The binder, a nanobody, covers a mostly helical face of bacterial precorrin-2 dehydrogenase, where lysines and arginines lie among polar and hydrophobic side chains. Every structure and binding outcome here is computed, not measured.

Target: MRYYPVFLDVMGKHCLVIGGGKVGTRKAKMLFRCGAIVTAVSPVFSETLTTFAEQHPLILKKKEYDRSDIEAAFIVVATTDDKALNLRIKNDAETLNILCNISDQPEESDFLVPSVVSRGDLSIAISTNGKSPALAKKLRQDLEKEFGSEYAEFLSLMGNLREKLLHESHDPDTHRTIFEDLIQKGLLDLIRKGNTAKVDSLLYEATGKAYRMSDLIFDSQSKS

Starting binder: QVQLQESGGGLVQAGGSLRLSCAASGRNIYSFDMGWFRQAPGKEREFVAAVERYGSWTYYADSVKGRFTISRDNAKNTVFLQMNSLKPEDTAVYYCAGTDDGFLVLKPSDADYWGKGTQVTVSS

Co-folded model of the target and the binder:
């Protein structure tokens, strides 16, 4: 296995995107959504990225790439259509010990950016290691059908329930059993069906307390 | 394949309000950036509003800022356009649009999927 699968924490880290086209726009937006401090460097930027940067603190540097642009970066993503330039960026990053991804060139990249299915706090990353983008797309679509909105609601509920249980009791083995029991007894399916009364009943059965689905889900959604 | 179907159009007097809905079917729109466009007779289709897949970021054409609000309900697989303080120049066919490649839908070429449109007519 060539690639070590990880979820990288980029919150508050300086991430550089070189290139301002469609690919660069997608990469910059996703890094920003993960909480990175994003700078994009390109002589030309798409209207979409320009509009995004007008409303969000994403930094656009309208210029040709220079090595000094990446010196403080945590990671660099090269997205230009100039293969020689992308390889120069990779070489500069390597000499600076900065991890570099070159879009559509996995053999030259230090890391891959996979297809992702997201449902709130649930993330599923799909990689074919560059061998079949068509298969990765199909698998993403299949997983999108299998994992619906109930997973986002479930994870929000479980996270808020965990916090409430910790404030009222400090028995981690009992708490773990409660969470496993909720999963095994079909909490996800009840949420998917929208059966709030049965969700509340299952919560009472598992915890001995009158927790309510509406309180556990809507409170967490107010912070996103 | 996703199918988009708009509803909620109609005739309204200037200063009035309408709420457009765009129901999606065939696929879950969780991974879609969505938008609204409009086309008046004899004019090109123009951008109205966009919302990103998680609903946190919204974008508006200058002509509708402060009057129109885009929102989405991913659990109902639906996007909305609340239109307040309507003017006769808002008269157009309104189209729902979307893309699943992660780009915002700010111009017609950004959209992979289109609805059939709903007529909005604002009388003076």
């Amino acid at each position: 296995m060539r690639y070590y699968p990880v979820f990288l924490d980029v919150m508050g880290k300086h991430c550089l995107v070189i290139g301002g086209g469609k690919v660069g726009t997608r990469k910059a937006k996703m890094l920003f959504r993960c909480g990175a401090i994003v700078t994009a460097v390109s002589p030309v930027f798409s209207e979409t990225l320009t509009t995004f940067a007008e409303q969000h603190p994403l930094i656009l540097k309208k210029k040709e790439y220079d090595r000094s642009d990446i010196e403080a970066a945590f990671i660099v993503v090269a997205t230009t259509d100039d293969k020689a330039l992308n390889l120069r960026i990779k070489n500069d990053a390597e000499t600076l010990n900065i991890l570099c991804n070159i879009s559509d060139q996995p053999e030259e990249s230090d890391f891959l950016v996979p297809s992702v299915v997201s449902r709130g706090d649930l993330s599923i990353a799909i990689s074919t290691n560059g061998k079949s983008p068509a298969l990765a797309k199909k698998l993403r679509q299949d997983l999108e059908k299998e994992f619906g909105s109930e997973y986002a609601e479930f994870l929000s509920l479980m996270g808020n329930l965990r916090e409430k249980l910790l404030h009222e009791s400090h028995d981690p083995d009992t708490h773990r059993t409660i969470f496993e029991d909720l999963i095994q007894k079909g909490l996800l399916d009840l949420i998917r069906k929208g059966n709030t009364a049965k969700v509340d009943s299952l919560l009472y059965e598992a915890t001995g307390k009158a927790y309510r689905m509406s309180d556990l889900i809507f409170d967490s959604q107010s912070k996103s | 394949q996703v199918q988009l179907q708009e509803s909620g159009g109609g005739l309204v007097q200037a200063g009035g309000s309408l709420r457009l809905s765009c129901a999606a079917s065939g696929r879950n729109i969780y991974s879609f950036d969505m938008g609204w466009f409009r086309q008046a007779p004899g004019k090109e289709r123009e951008f109205v509003a966009a919302v990103e897949r998680y609903g946190s970021w919204t974008y508006y054409a200058d002509s509708v800022k402060g009057r129109f609000t885009i929102s989405r309900d991913n659990a109902k697989n639906t996007v909305f356009l609340q239109m307040n303080s309507l003017k006769p120049e808002d008269t157009a066919v309104y189209y729902c649009a979307g893309t699943d490649d992660g780009f915002l839908v700010l111009k017609p070429s950004d959209a992979d999927y289109w609805g059939k449109g709903t007529q909005v007519t604002v009388s003076s």

Numbering runs sequentially along each chain, not by an antibody scheme. Each mutant is built on, and compared with, the best design so far, the working design.

We begin with S31D in CDR1, where the serine hydrogen-bonds to target E144. The edit is predicted to make a plainly better binder, and it is kept. The aspartate forms a salt bridge with target R119, which presumably outweighs its sitting against the like-charged E144.

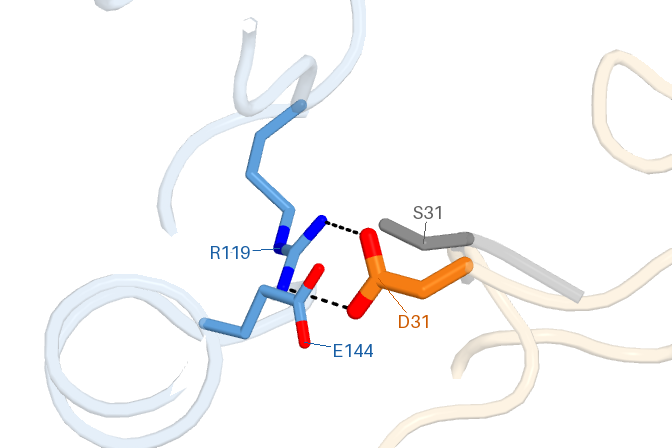
S31D beside target R119 and E144, with the old side chain gray, the new one orange and target residues blue. Dashes in these pictures mark polar contacts in a single prediction; the discussion ignores those that don't recur across predictions.

D33Q in CDR1 and D101E in CDR3 alter aspartates that pair with target K29 and K22, respectively. Predicted association is strongly disfavored, and the model cannot place the binder with confidence. Removing one charge and lengthening another may disrupt the pairing, but neither edit can be singled out.

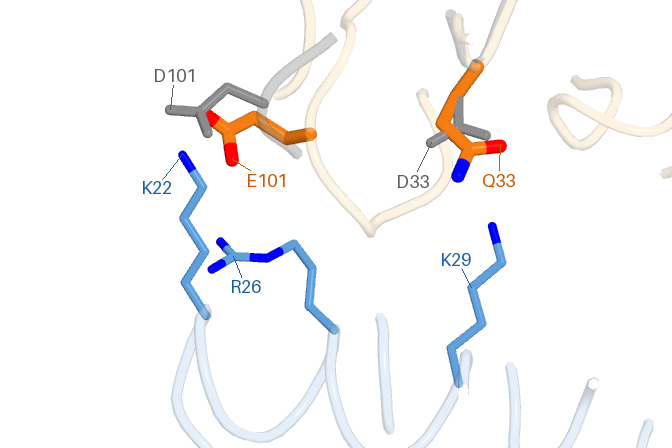
D33Q and D101E, laid onto the earlier pose, with target K22, R26 and K29.

Next come Y54L and S56Q in CDR2, with L104E in CDR3. The tyrosine lies against target M30, R33 and S118, the serine has no steady partner, and the leucine touches T48. Predicted affinity is lower. L54 retains only R33, Q56 grazes it, and E104 pairs with K29 as binder E52 lets go of that lysine. The new bridge may simply replace another while packing is lost.

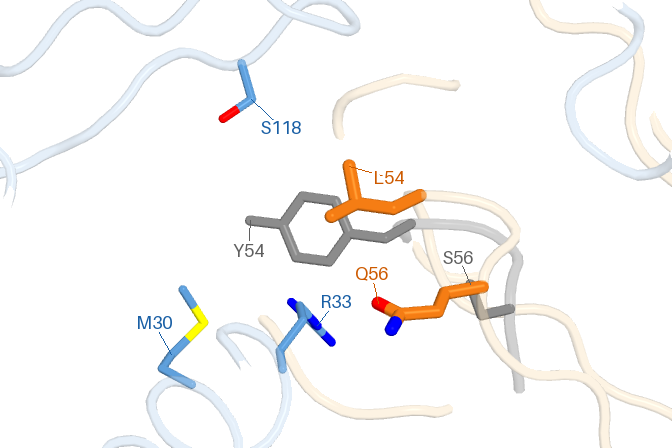
Y54L and S56Q with target M30, R33 and S118.

Y59S and F103Q remove two rings. The CDR2 tyrosine rests on target F52 and Q55 and hydrogen-bonds to H56, while the CDR3 phenylalanine covers T25 and T48. Modelled binding strength shrinks. Both replacements only brush the target, so lost packing is the likely cost.

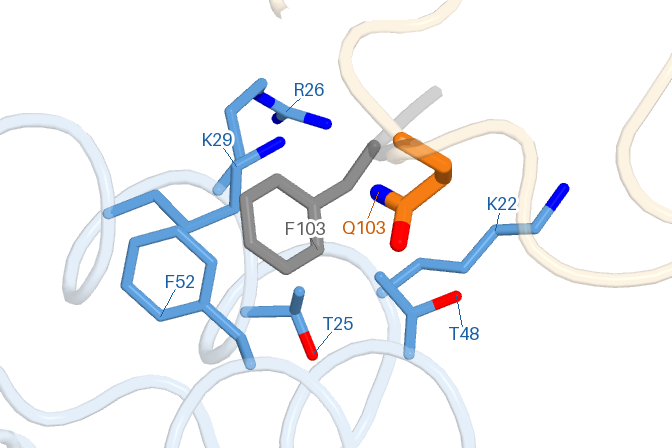
F103Q with target K22, T25, K29 and T48.

G102D, F103Y and K107Q all fall in CDR3, where the glycine grazes target R26, the phenylalanine covers T25 and T48, and the lysine just reaches E47. Together they are expected to raise affinity, and all three join the working design. D102 bridges to target K29 and R33, Y103 spreads over K22, T25, R26 and T48, and Q107 lies against E47 and hydrogen-bonds to T48. An acid between two basic residues makes good sense, though the credit belongs to the set.

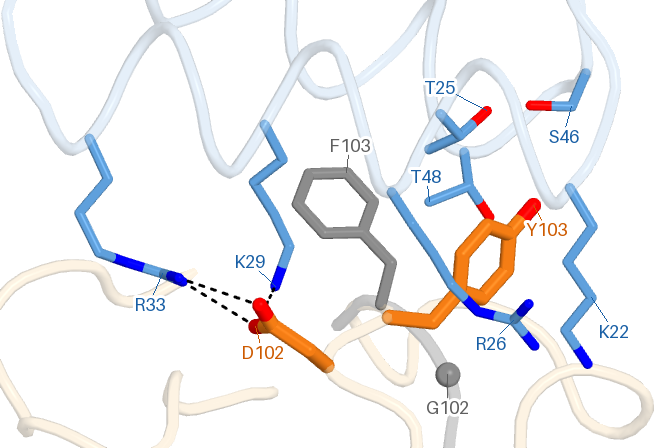
G102D and F103Y with target K22, T25, R26, K29, R33 and T48.

D101W, L104A and L106I replace an aspartate now paired with target R26, a leucine on K29 and F52, and a leucine on T48 and T51. The prediction is a poorer binder. W101 touches R26 without a salt bridge, A104 hardly reaches the surface, and I106 keeps both threonines and adds E47. Lost charge pairing and an underfilled position 104 could each contribute.

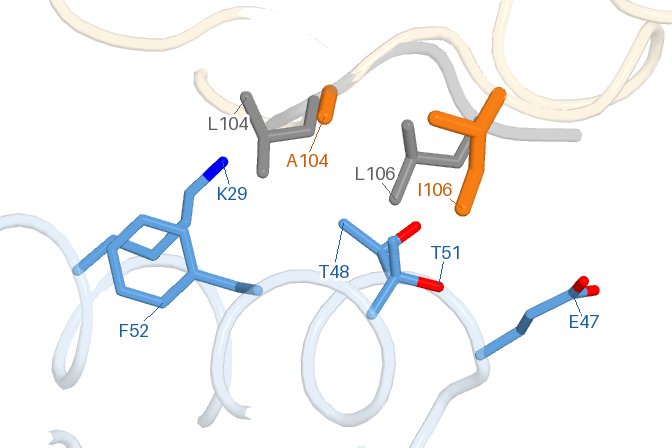
L104A and L106I with target K29, E47, T48, T51 and F52.

Y30D changes a CDR1 tyrosine resting on target R119 and S149, and comes with D101Y and L104F, at the residues facing R26 and the K29/F52 patch. Association is computed to be disfavored. All three keep their neighbors, but D30 makes no salt bridge with R119, and Y101, although it reaches K22, gives up the one with R26. That loss is a plausible cause.

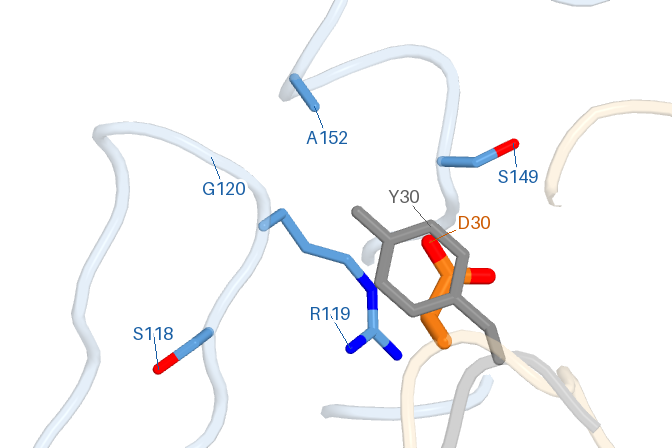
Y30D with target R119 and S149.

L104H alone changes the leucine lying on target K29 and F52. Predicted affinity is far lower. The histidine touches both and even hydrogen-bonds to K29, so the contacts do not explain the drop. Perhaps a polar ring fits poorly between a phenylalanine and a lysine's aliphatic stem.

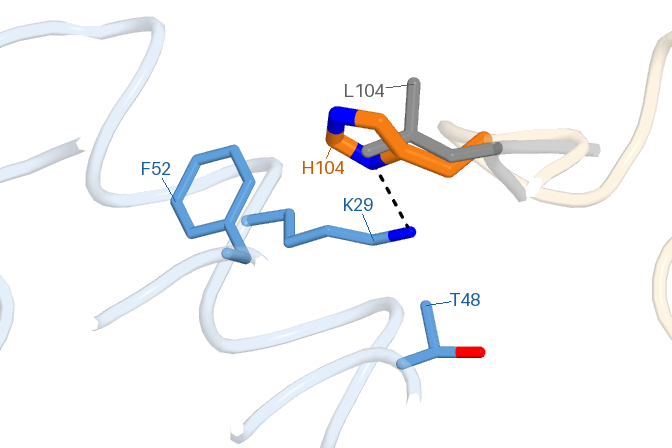
L104H with target K29, T48 and F52.

Y103F and L104Y change the tyrosine spanning target K22, T25, R26 and T48, and its neighbor on K29 and F52. Modelled binding strength falls sharply, and the pose shifts. Y104 moves into the area Y103 held, hydrogen-bonding to the backbone of target G21 and K22, while F103 slides to target R26 and M30. Binder D101 loses its bridge to R26, and Y59 its packing on Q55 and H56. The larger ring at 104 may not fit the original pose.

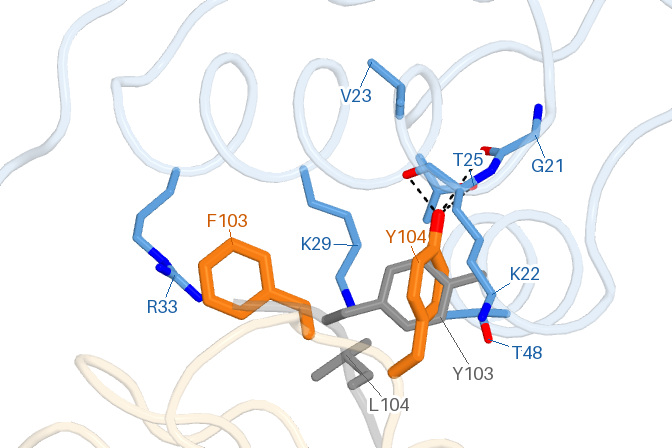
Y103F and L104Y with target G21, K22, T25, K29 and T48.

R27L removes a CDR1 arginine that touches target Q141 and pairs with E144. It is expected to leave affinity about intact, and is not adopted. The leucine finds no steady partner, but binder D100 now pairs with target R140 and binder E52 with K29, possibly in compensation.

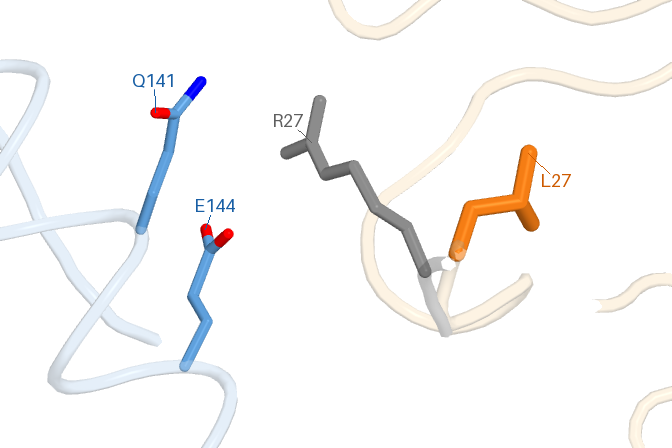
R27L with target Q141 and E144.

Y30Q, Y59R and L106I alter the residues on target R119 and S149, on Q55 and H56, and on T48 and T51, respectively. The binder is predicted to be much poorer. Q30 keeps only R119, R59 swings over to T51 and pairs with E47, and I106 touches only E47. As the pose shifts, binder W57 leaves target F32 and R33, and binder D33 loses K29. The arginine's new pairing may pull the interface out of register.

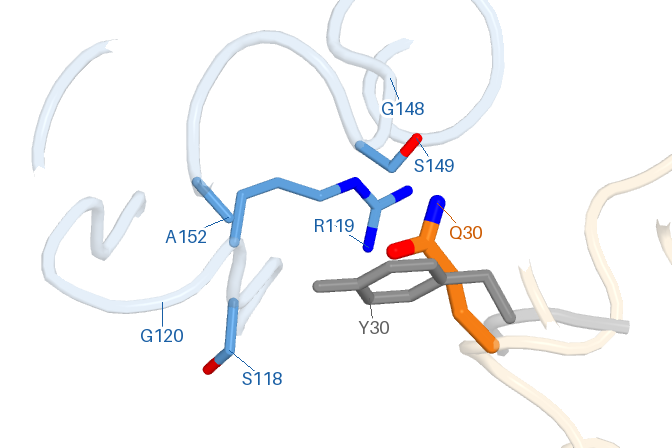
Y30Q with target R119 and S149.

D101W, D102Y and L104M replace the acids paired with target R26 and with K29 and R33, plus the leucine on K29 and F52. Predicted association is disfavored. W101 lies on R26, Y102 on target R26 and M30, and M104 on K29, T48 and F52. On so basic a patch, rings are probably a poor trade for salt bridges.

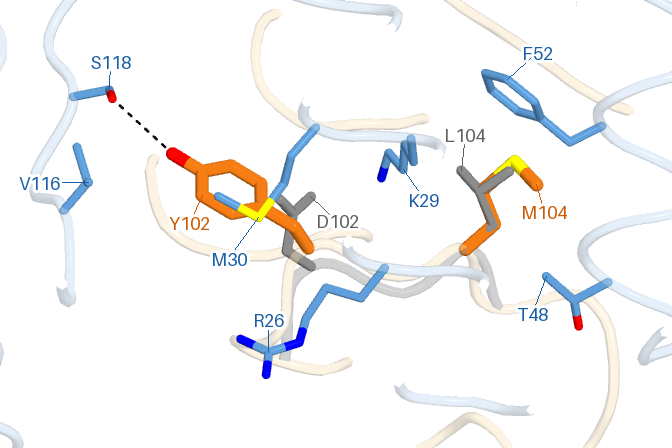
D102Y and L104M with target R26, K29, M30, T48 and F52.

Y59M and D100T change the tyrosine on target Q55 and H56 and a CDR3 aspartate that grazes R140 and Q141. Computed affinity is lower. M59 settles on target T51, F52 and Q55 but loses H56, and T100 holds nothing steadily. As with serine and arginine at 59, the missing hydrogen bond to H56 may matter.

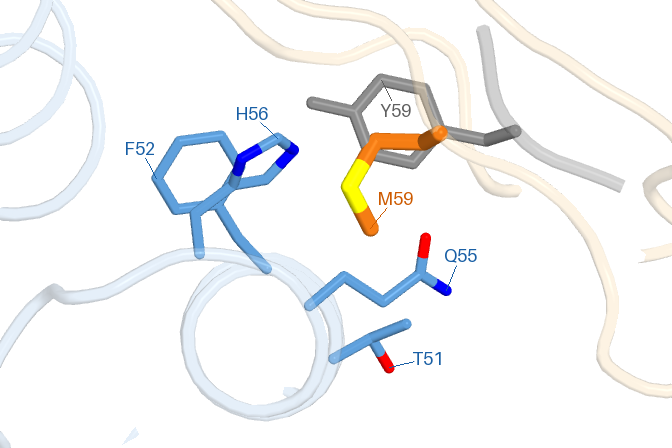
Y59M with target T51, F52, Q55 and H56.

Y54F takes the hydroxyl off a ring lying against target R33 and S118. Modelled binding strength persists, and the working design keeps its tyrosine. The phenylalanine makes the same contacts, suggesting that the hydroxyl adds little.

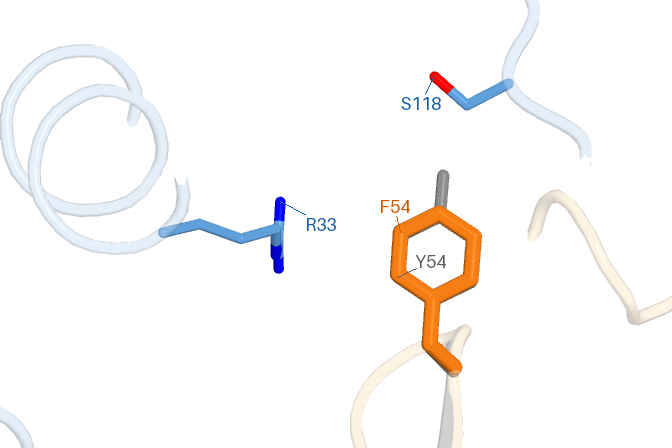
Y54F with target R33 and S118.

Y30M and L106I change the tyrosine on target R119 and S149 and the leucine on T48 and T51. The pair is expected to raise affinity, and both are carried forward. Each new side chain keeps its predecessor's partners, so any improvement in fit is too subtle for the contacts to show.

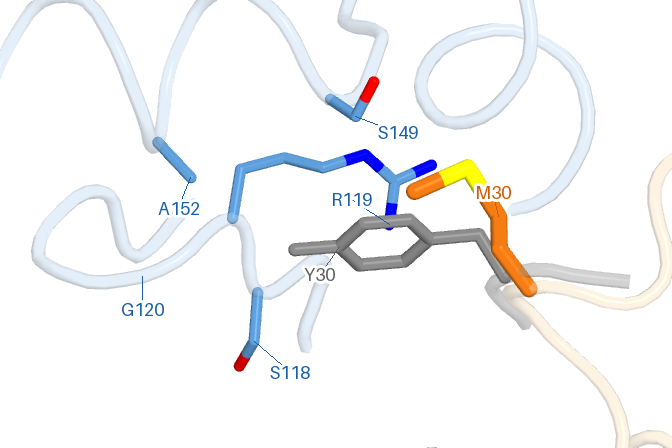
Y30M with target R119 and S149.

M30Q then replaces the binder's methionine on target R119 and S149. The prediction is an essentially unchanged binder, and methionine stays. Glutamine keeps only R119, so position 30 seems fairly tolerant. This mutant differs from the Y30Q, Y59R, L106I mutant only at 59, which points to the arginine as the cause of that large drop.

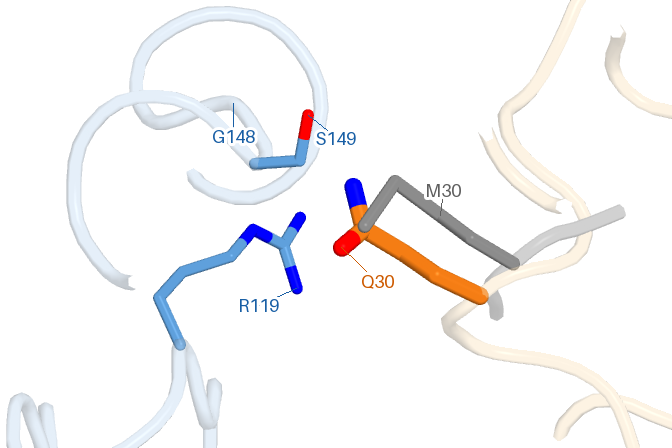
M30Q with target R119, G148 and S149.

The best design carries Y30M, S31D, G102D, F103Y, L106I and K107Q. It has a confidently modelled interface and is predicted to bind far better than the starting nanobody.

Final binder: QVQLQESGGGLVQAGGSLRLSCAASGRNIMDFDMGWFRQAPGKEREFVAAVERYGSWTYYADSVKGRFTISRDNAKNTVFLQMNSLKPEDTAVYYCAGTDDDYLVIQPSDADYWGKGTQVTVSS

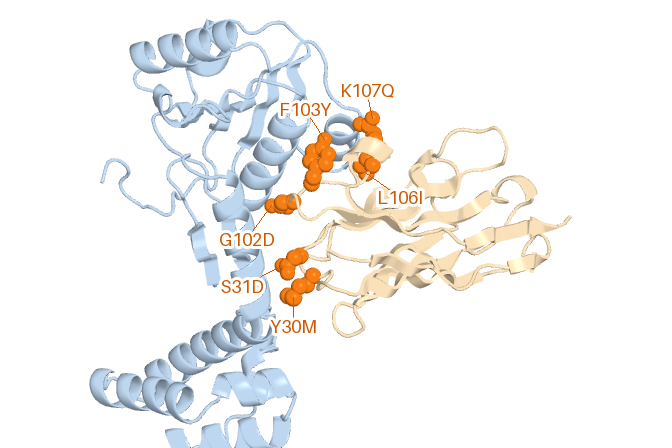
The final complex, with the target pale blue, the binder pale orange and the changed side chains as orange spheres.

For this target, the predictions favor acids facing its basic residues: binder D31 at R119, D33 and D102 at K29, and E52 at R33, with aspartate retained at 101. They also favor aromatic cover, with binder W57 over target K29, F32, R33, F52 and H56, Y59 hydrogen-bonded to H56, and Y103 across K22, T25, R26 and T48. The hydrophobic patch around target F52 is best met by leucine at 104, flanked by isoleucine at 106 on T48 and T51 and glutamine at 107 on E47. Binder positions 27 and 30 allow some freedom, and 54 accepts tyrosine or phenylalanine.

The predictions argue most directly against histidine at 104 and arginine at 59. From combined edits, they also discourage trading the CDR3 acids for rings, or the rings at 59 and 103 for smaller polar side chains. A new salt bridge or hydrogen bond is no guarantee of a predicted gain when it displaces good packing.